The starting design is a 118-residue nanobody aimed at the small ribosomal subunit protein bS6 from Elusimicrobiaceae. It sits against the target's beta sheet, with CDR2 covering a largely hydrophobic patch and CDR3 running along a strand. The structures and binding effects described here all come from computer models, and none has been measured.

Target: MRTYESVLIVKPQLSDGEVGEFVTKAKELITKNGGEVISEEKLGRRKFTHEVNHVRDGFYLYLKFKAEPKFVKVFEDALKLNEKVLRSMTMVAVEVKVKPAPVVAK

Starting design: QVQLQESGGGLVQAGGSLRLSCAASGYTSNLARMGWYRQAPGKEREFVAAILIFGITLYADSVKGRFTISRDNAKNTVYLQMNSLKPEDTAVYYCAASRSRSGDAAYWGQGTQVTVSS

Predicted starting complex, target first:
Amino acid sequence: MRTYESVLIVKPQLSDGEVGEFVTKAKELITKNGGEVISEEKLGRRKFTHEVNHVRDGFYLYLKFKAEPKFVKVFEDALKLNEKVLRSMTMVAVEVKVKPAPVVAK
Amino acid sequence: QVQLQESGGGLVQAGGSLRLSCAASGYTSNLARMGWYRQAPGKEREFVAAILIFGITLYADSVKGRFTISRDNAKNTVYLQMNSLKPEDTAVYYCAASRSRSGDAAYWGQGTQVTVSS
């Protein structure tokens, strides 16, 4: 298992509820394939348009998750088929030693 | 193959500033994530900051508000501006980079020492 980060840009016309449903389904795809979602952030609409010349209008999402390396293609292929997704990019989050669950004592 | 070379480390008094640079060379296409990690003596290497595709930046809680990561794509160089330095920031700082849409491991630099004296 490795840790990955995905940046997703979805249609700006989606409501907050529709974004929530999309995120839920994306997390389910990860977990159904033996992965573990670590965190999710909704970065908002057009947040980065003023800082990067190649940025598109859309709702920007960030997911951090653990998965087997071969899931990366499965995830990206599924996102390419989803009409709500304008862009996706999944990258290895550079691994340092996996921090054990912080459960020492108490 | 990618080579990462860190520079800009050194000795600085607490409250001071340093700017680290990491230049990437070789096959630098698709380096979608570049970032900084640090390792203090006797401790595990820990995440400091990263800059992703689309200009997204990530920071460890311990450095938020003090450190700023930036990237010059024309020079294939990532920078870490470190302000308000504390003795706890003393470590070897490593640059790391990952290619997009790959399950493969990241690339690492050899590190640059940062020492913050009280």

Numbering is sequential along each chain, with no antibody scheme. The binder's Ile53, Phe54 and Ile56 rest on the target's Met89, Ile9 and Val7, respectively, and its Arg33 forms a salt bridge with the target's Glu5. Framework residues Tyr37 and Trp108 meet the target's Val94 in the neighboring loop. Mutations are always in the binder, and each variant is built on the template, meaning the best design so far.

The first variant combines Arg33 to Met with Gly103 to Leu. Arg33 pairs with the target's Glu5, and the backbone of Gly103 hydrogen-bonds to the target's Arg2. Together, the mutations are predicted to destabilize the complex. No reliable pose emerges. The missing charge or the extra bulk in CDR3 could be responsible.

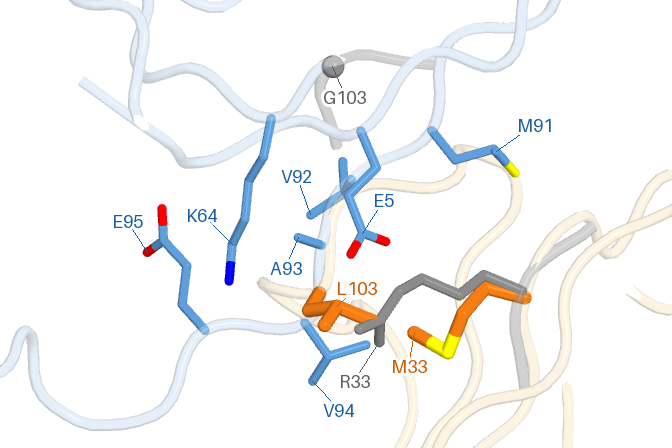
Arg33 to Met and Gly103 to Leu laid onto the template's pose near the target's Glu5 and Met91, with old side chains gray, new ones orange and target residues blue. Throughout, dashed lines are the polar contacts of just the one model drawn; some don't hold up in repeat predictions, and the text doesn't count them.

Ala32 to Gly removes a CDR1 methyl group that rests on the target's Met91. Predicted binding improves, and this becomes the template. Gly32 only grazes Met91, and a few packing contacts disappear elsewhere, but CDR3 picks up a hydrogen bond from Gly103 to the target's Tyr4 and packing between Arg101 and the target's Glu76. The smaller residue may let the loops settle differently.

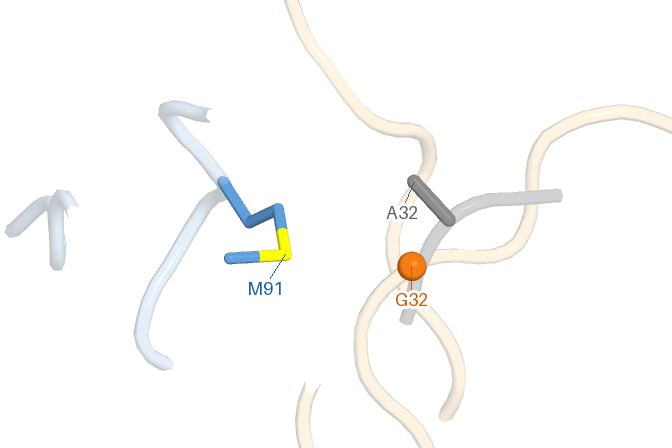
Ala32 to Gly beside the target's Met91.

Ile53 to Trp enlarges a CDR2 side chain that lies against the target's Met89. Predicted affinity is similar to the template's, and isoleucine stays. The tryptophan keeps Met89 and also reaches the target's Arg87, so there seems to be room for a large ring but little reward for it.

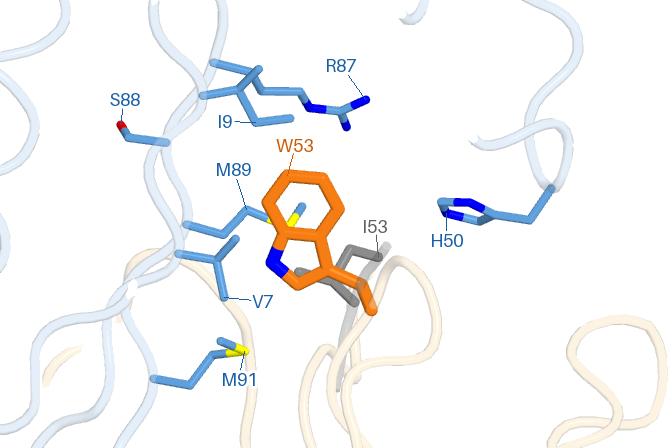
Ile53 to Trp with the target's Val7, Arg87, Met89 and Met91.

Next, Arg33 to Glu is paired with Ser102 to Tyr. Besides its salt bridge, Arg33 now leans on the target's Met91 and Ala93, while Ser102 in CDR3 just brushes the target's Tyr4, Val72, Thr90 and Val92. Once both are introduced, the design is expected to be a much weaker binder. It has no convincing placement on the target. Glutamate would plausibly repel the target's Glu5, although the bulky tyrosine may contribute too.

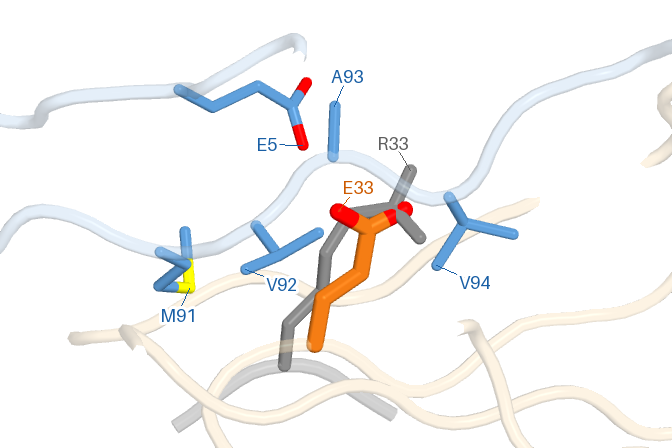
Arg33 to Glu near the target's Glu5, Met91 and Ala93.

Arg101 to Leu replaces a well-connected CDR3 residue. The arginine forms a salt bridge with the target's Glu76, packs against its Met89 and hydrogen-bonds to the backbone of its Ser88 and Thr90. The mutation is predicted to destabilize the complex severely. The model cannot settle on a pose, perhaps because leucine brings branched bulk without the side-chain polar bonds that arginine offers.

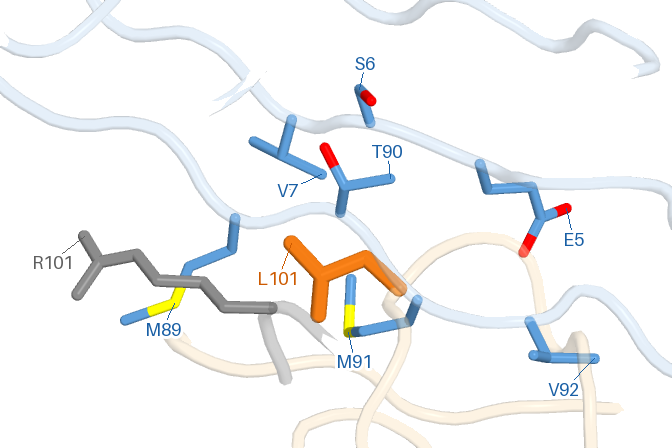
Arg101 to Leu laid onto the template's pose near the target's Met89 and Thr90.

Ile53 to Val and Ser102 to Gly trim both the side chain on the target's Met89 and the one brushing its Tyr4 and Val72. Computed binding improves, and both mutations join the template. Val53 touches the target's Val7, Met89 and Met91, while Gly102 remains in only light contact. Elsewhere, the binder's Leu52 regains the target's Tyr62, and Arg101 loses Glu76. CDR2 may be seating more snugly, though neither mutation can be credited separately.

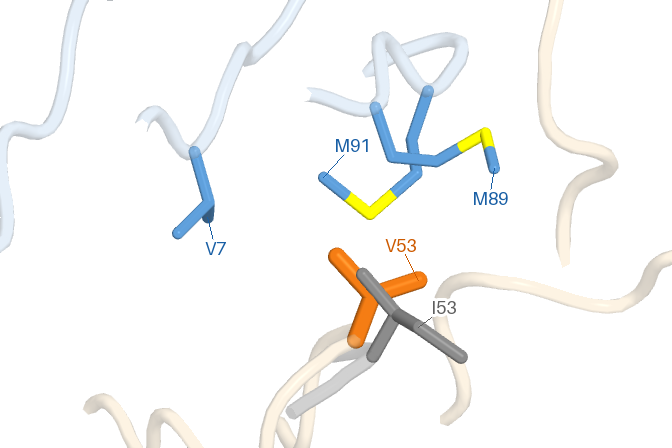
Ile53 to Val among the target's Val7, Met89 and Met91.

Arg33 to Tyr swaps in an aromatic ring for a side chain that now packs against the target's Glu5, Met91 and Val94 while keeping its salt bridge. Predicted affinity is far lower than the template's. Tyrosine still touches Glu5 and Val94, but the salt bridge and the Met91 contact are gone, as is a backbone hydrogen bond between the binder's Arg99 and the target's Val92. Packing alone does not appear to replace arginine here.

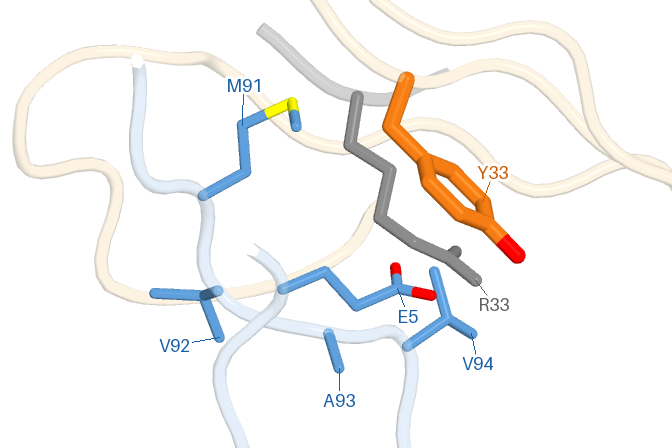
Arg33 to Tyr with the target's Glu5, Met91 and Val94.

Arg33 to Lys keeps a positive charge opposite the target's Glu5. With lysine in place, the design is predicted to bind much more weakly. No dependable pose is found, which suggests that charge is not sufficient either. Arginine reaches farther, and its flat guanidinium group can both hydrogen-bond to a carboxylate and lie against neighboring side chains.

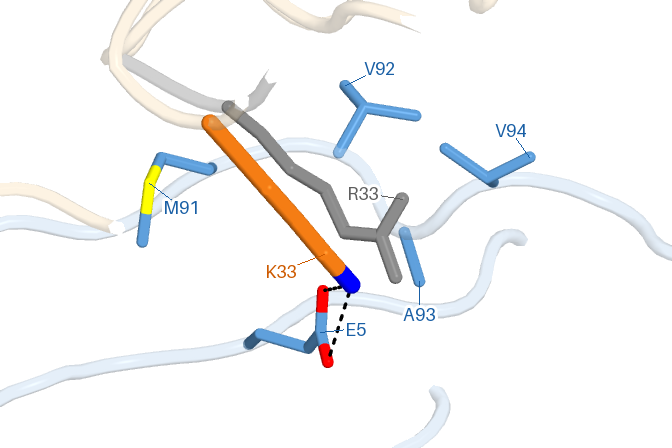
Arg33 to Lys facing the target's Glu5, Met91 and Val94.

Leu58 to Glu changes a CDR2 residue that lightly touches the target's Glu5, Tyr62, Val103 and Val104. In the model, this strongly destabilizes the complex. The binder's position becomes uncertain. A likely reason is that the new negative charge lands near Glu5 in otherwise hydrophobic surroundings, so even a lightly used position can have firm chemical limits.

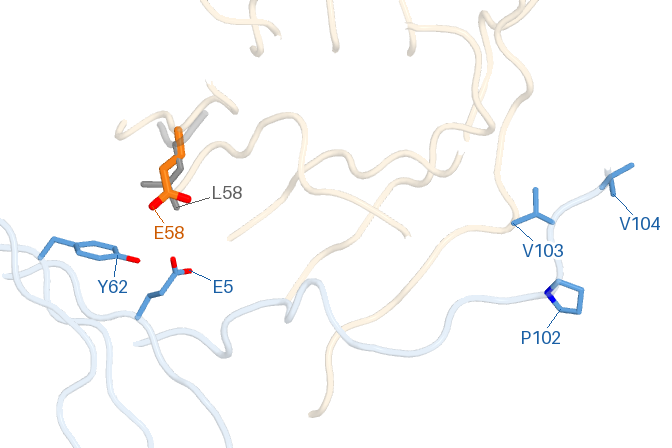
Leu58 to Glu near the target's Glu5, Tyr62, Val103 and Val104.

Ser100 to Asn lengthens a polar CDR3 residue that sits against the target's Met89. Predicted binding improves greatly, and asparagine is carried forward. It packs on the same methionine, and the only other change is a lost contact between the binder's Ile56 and the target's Arg46. The contacts do not explain the gain. Asparagine often suits tight turns, so loop shape is one possibility.

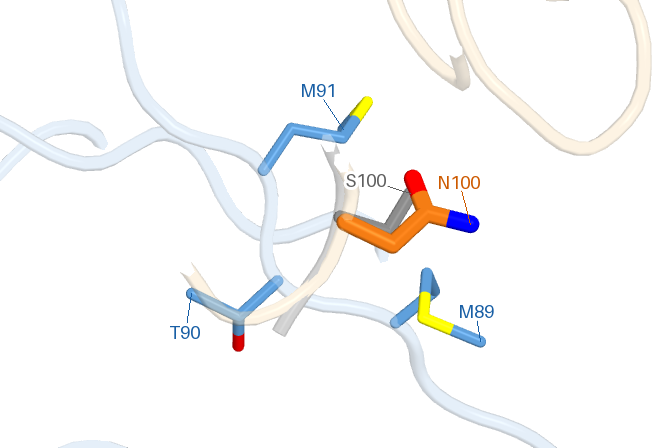
Ser100 to Asn beside the target's Met89, Thr90 and Met91.

Arg101 to Gly removes a side chain that, in this template, touches the target's Met89 and again forms a salt bridge with its Glu76. The variant has lower predicted affinity and is set aside. Glycine preserves the backbone hydrogen bond to the target's Thr90, and Gly102 gains one to the target's Arg2, but the side-chain contacts and the bond from Arg99 to the target's Val92 are lost. Those losses probably account for the drop. Unlike leucine, glycine still allows a defined pose.

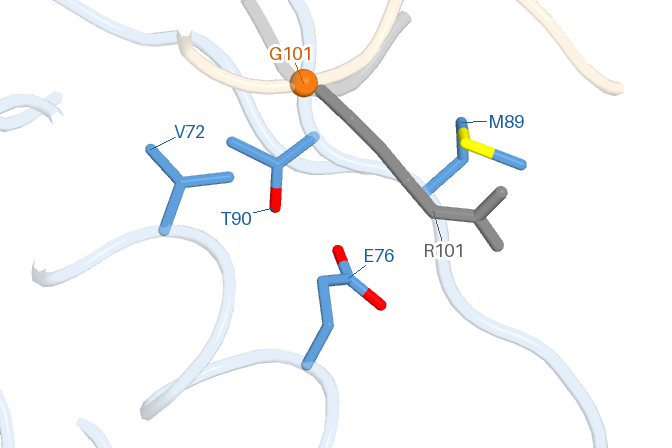
Arg101 to Gly with the target's Glu76, Met89 and Thr90.

Arg33 to Trp and Arg101 to Asn together replace the salt-bridge partners of the target's Glu5 and Glu76. Once they are introduced, the design is modelled as a far weaker binder. There is no trustworthy pose to inspect. The result fits the earlier sensitivity of both positions, without showing how much each contributes.

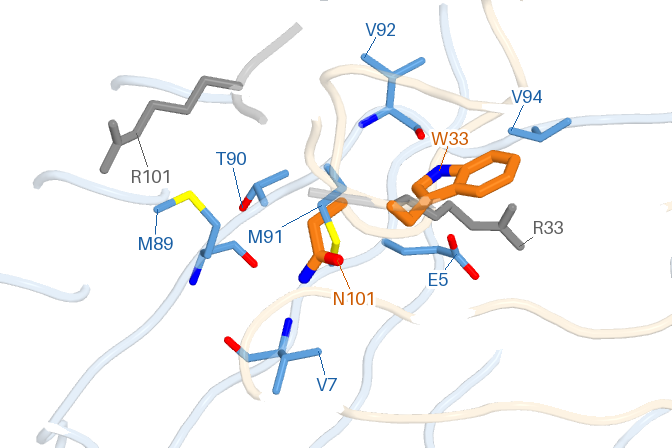
Arg33 to Trp and Arg101 to Asn laid onto the template's pose near the target's Glu5, Met89 and Met91.

Arg33 to Asn puts a short, neutral amide where arginine spans the target's Glu5, Met91 and Val94. This is predicted to destabilize the complex sharply. Again the binder finds no clear seat. Asparagine can hydrogen-bond, but it presumably lacks both the reach and the charge this site asks for.

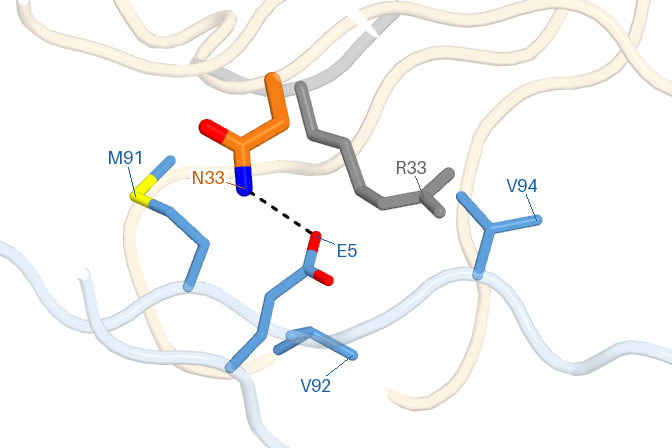
Arg33 to Asn near the target's Glu5, Met91 and Val94.

Asn100 to Ile makes the residue against the target's Met89 hydrophobic. Predicted binding falls steeply. Isoleucine only skims the target's Met89, Thr90 and Met91, and the neighboring Arg101 gives up Met89 and touches the target's Val72. A greasy side chain might seem a natural match for methionine, but branching close to the backbone may distort this part of CDR3.

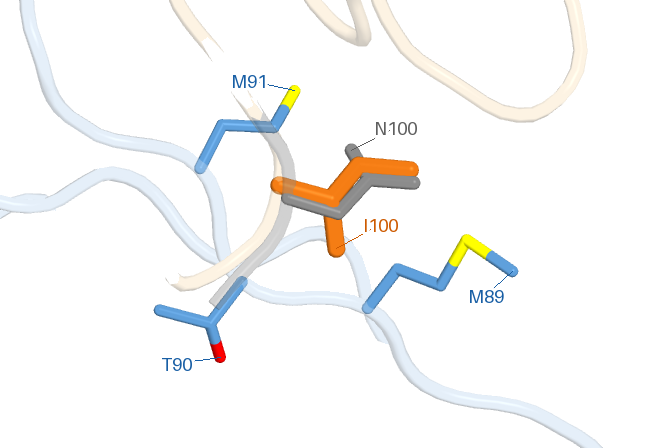
Asn100 to Ile beside the target's Met89, Thr90 and Met91.

Arg101 to Gly returns, this time with Ala105 to Thr. Arg101 contacts the target's Glu76, Met89 and Thr90, while Ala105 in CDR3 barely reaches the target's Arg2. Predicted affinity is higher, and the pair enters the template. Gly101 keeps its backbone bond to Thr90, and Thr105 lightly touches the target's Val92. Hydrogen bonds appear from Gly102 to the target's Tyr4 and from Tyr37 to the backbone of its Val94. Since the glycine alone lowered predicted affinity on the same template, threonine makes the difference in this pairing, perhaps by steadying the loop.

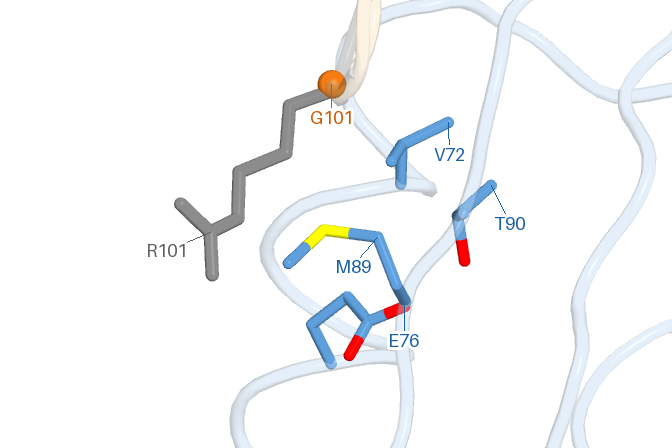
Arg101 to Gly with the target's Val72, Glu76, Met89 and Thr90.

Gly102 to Val adds a branched side chain where the backbone hydrogen-bonds to the target's Tyr4. With this mutation, the design is expected to bind far more weakly. Valine packs against Pro69 and Val72 on the target's helix, but both positions 102 and 103 lose their bonds to Tyr4, and Tyr37 loses its bond to the target's Val94. The new packing seems to come at the cost of the loop's close approach.

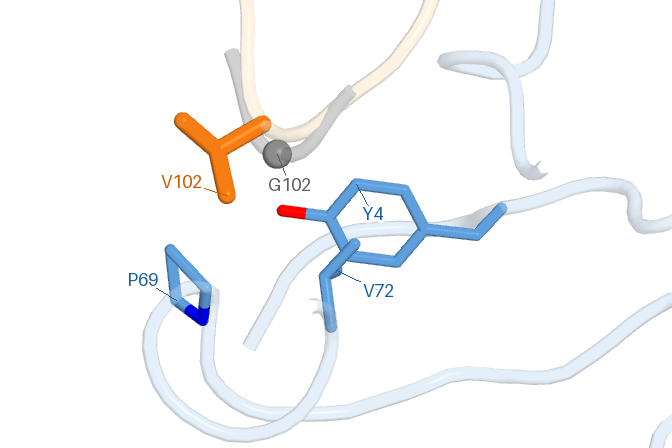
Gly102 to Val among the target's Tyr4, Pro69 and Val72.

Arg99 to Gln and Gly103 to Ser alter CDR3 residues whose backbones hydrogen-bond to the target's Val92 and Tyr4, respectively. The pair is predicted to destabilize the complex considerably. Ser103 keeps the Tyr4 bond, but Gln99 only grazes the target's Met91 and Val92. The binder's Asp104 trades a salt bridge with the target's Arg2 for a backbone hydrogen bond, and Leu58 loses the target's Tyr62. Either mutation could have shifted the loop.

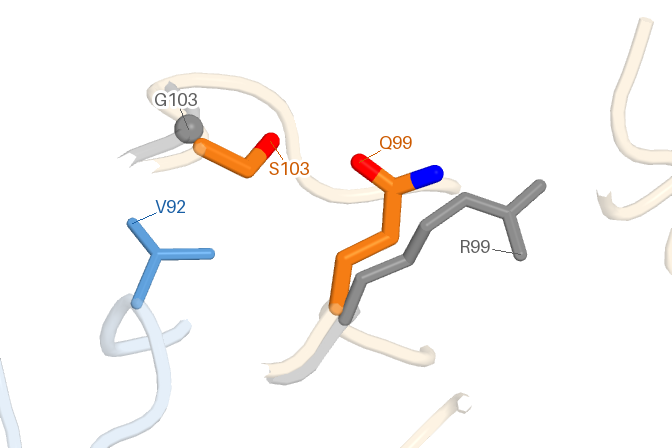
Arg99 to Gln and Gly103 to Ser, with the target's Val92.

The best design overall is the template carrying Ala32 to Gly, Ile53 to Val, Ser100 to Asn, Arg101 to Gly, Ser102 to Gly and Ala105 to Thr. It is predicted to bind far better than the starting design, and its modelled interface is a confident one.

Final design: QVQLQESGGGLVQAGGSLRLSCAASGYTSNLGRMGWYRQAPGKEREFVAAILVFGITLYADSVKGRFTISRDNAKNTVYLQMNSLKPEDTAVYYCAASRNGGGDTAYWGQGTQVTVSS

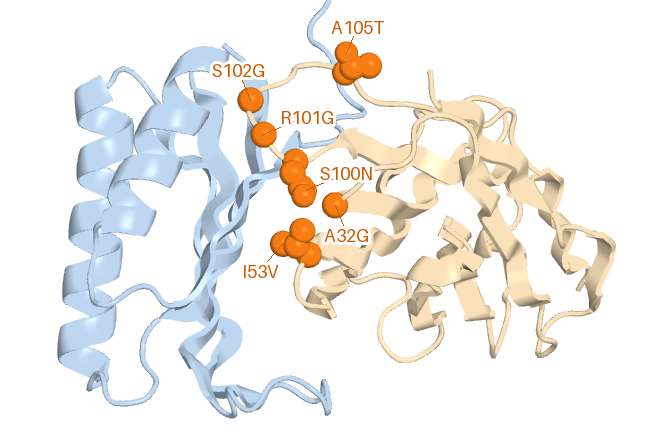
The whole final complex, with the target pale blue, the binder pale orange and the side chains that differ from the start as orange spheres.

Against this target, the predictions favor arginine at binder position 33, pairing with the target's Glu5 and lying across its Met91 and Val94. Even lysine is a poor substitute. They also favor a hydrophobic CDR2, with Leu52, Val53, Phe54 and Ile56 covering the patch around the target's Val7, Ile9, Tyr62 and Met89. Extra bulk at 53 brings no clear benefit, and an acid at 58 is best avoided. In the framework, Tyr37, Arg45 and Trp108 pack against the target's Val94 and Val96 loop, with Glu44 pairing with its Lys97.

For CDR3, the predictions favor a close backbone fit, with hydrogen bonds to the target's Thr90, Val92 and Tyr4, and a salt bridge from Asp104 to the target's Arg2. That fit goes with asparagine at 100 and glycines at 101 to 103, though glycine at 101 is favored only alongside Thr105. Branched hydrophobic side chains at 100, 101 or 102 are the ones to avoid, however inviting the nearby target surface looks.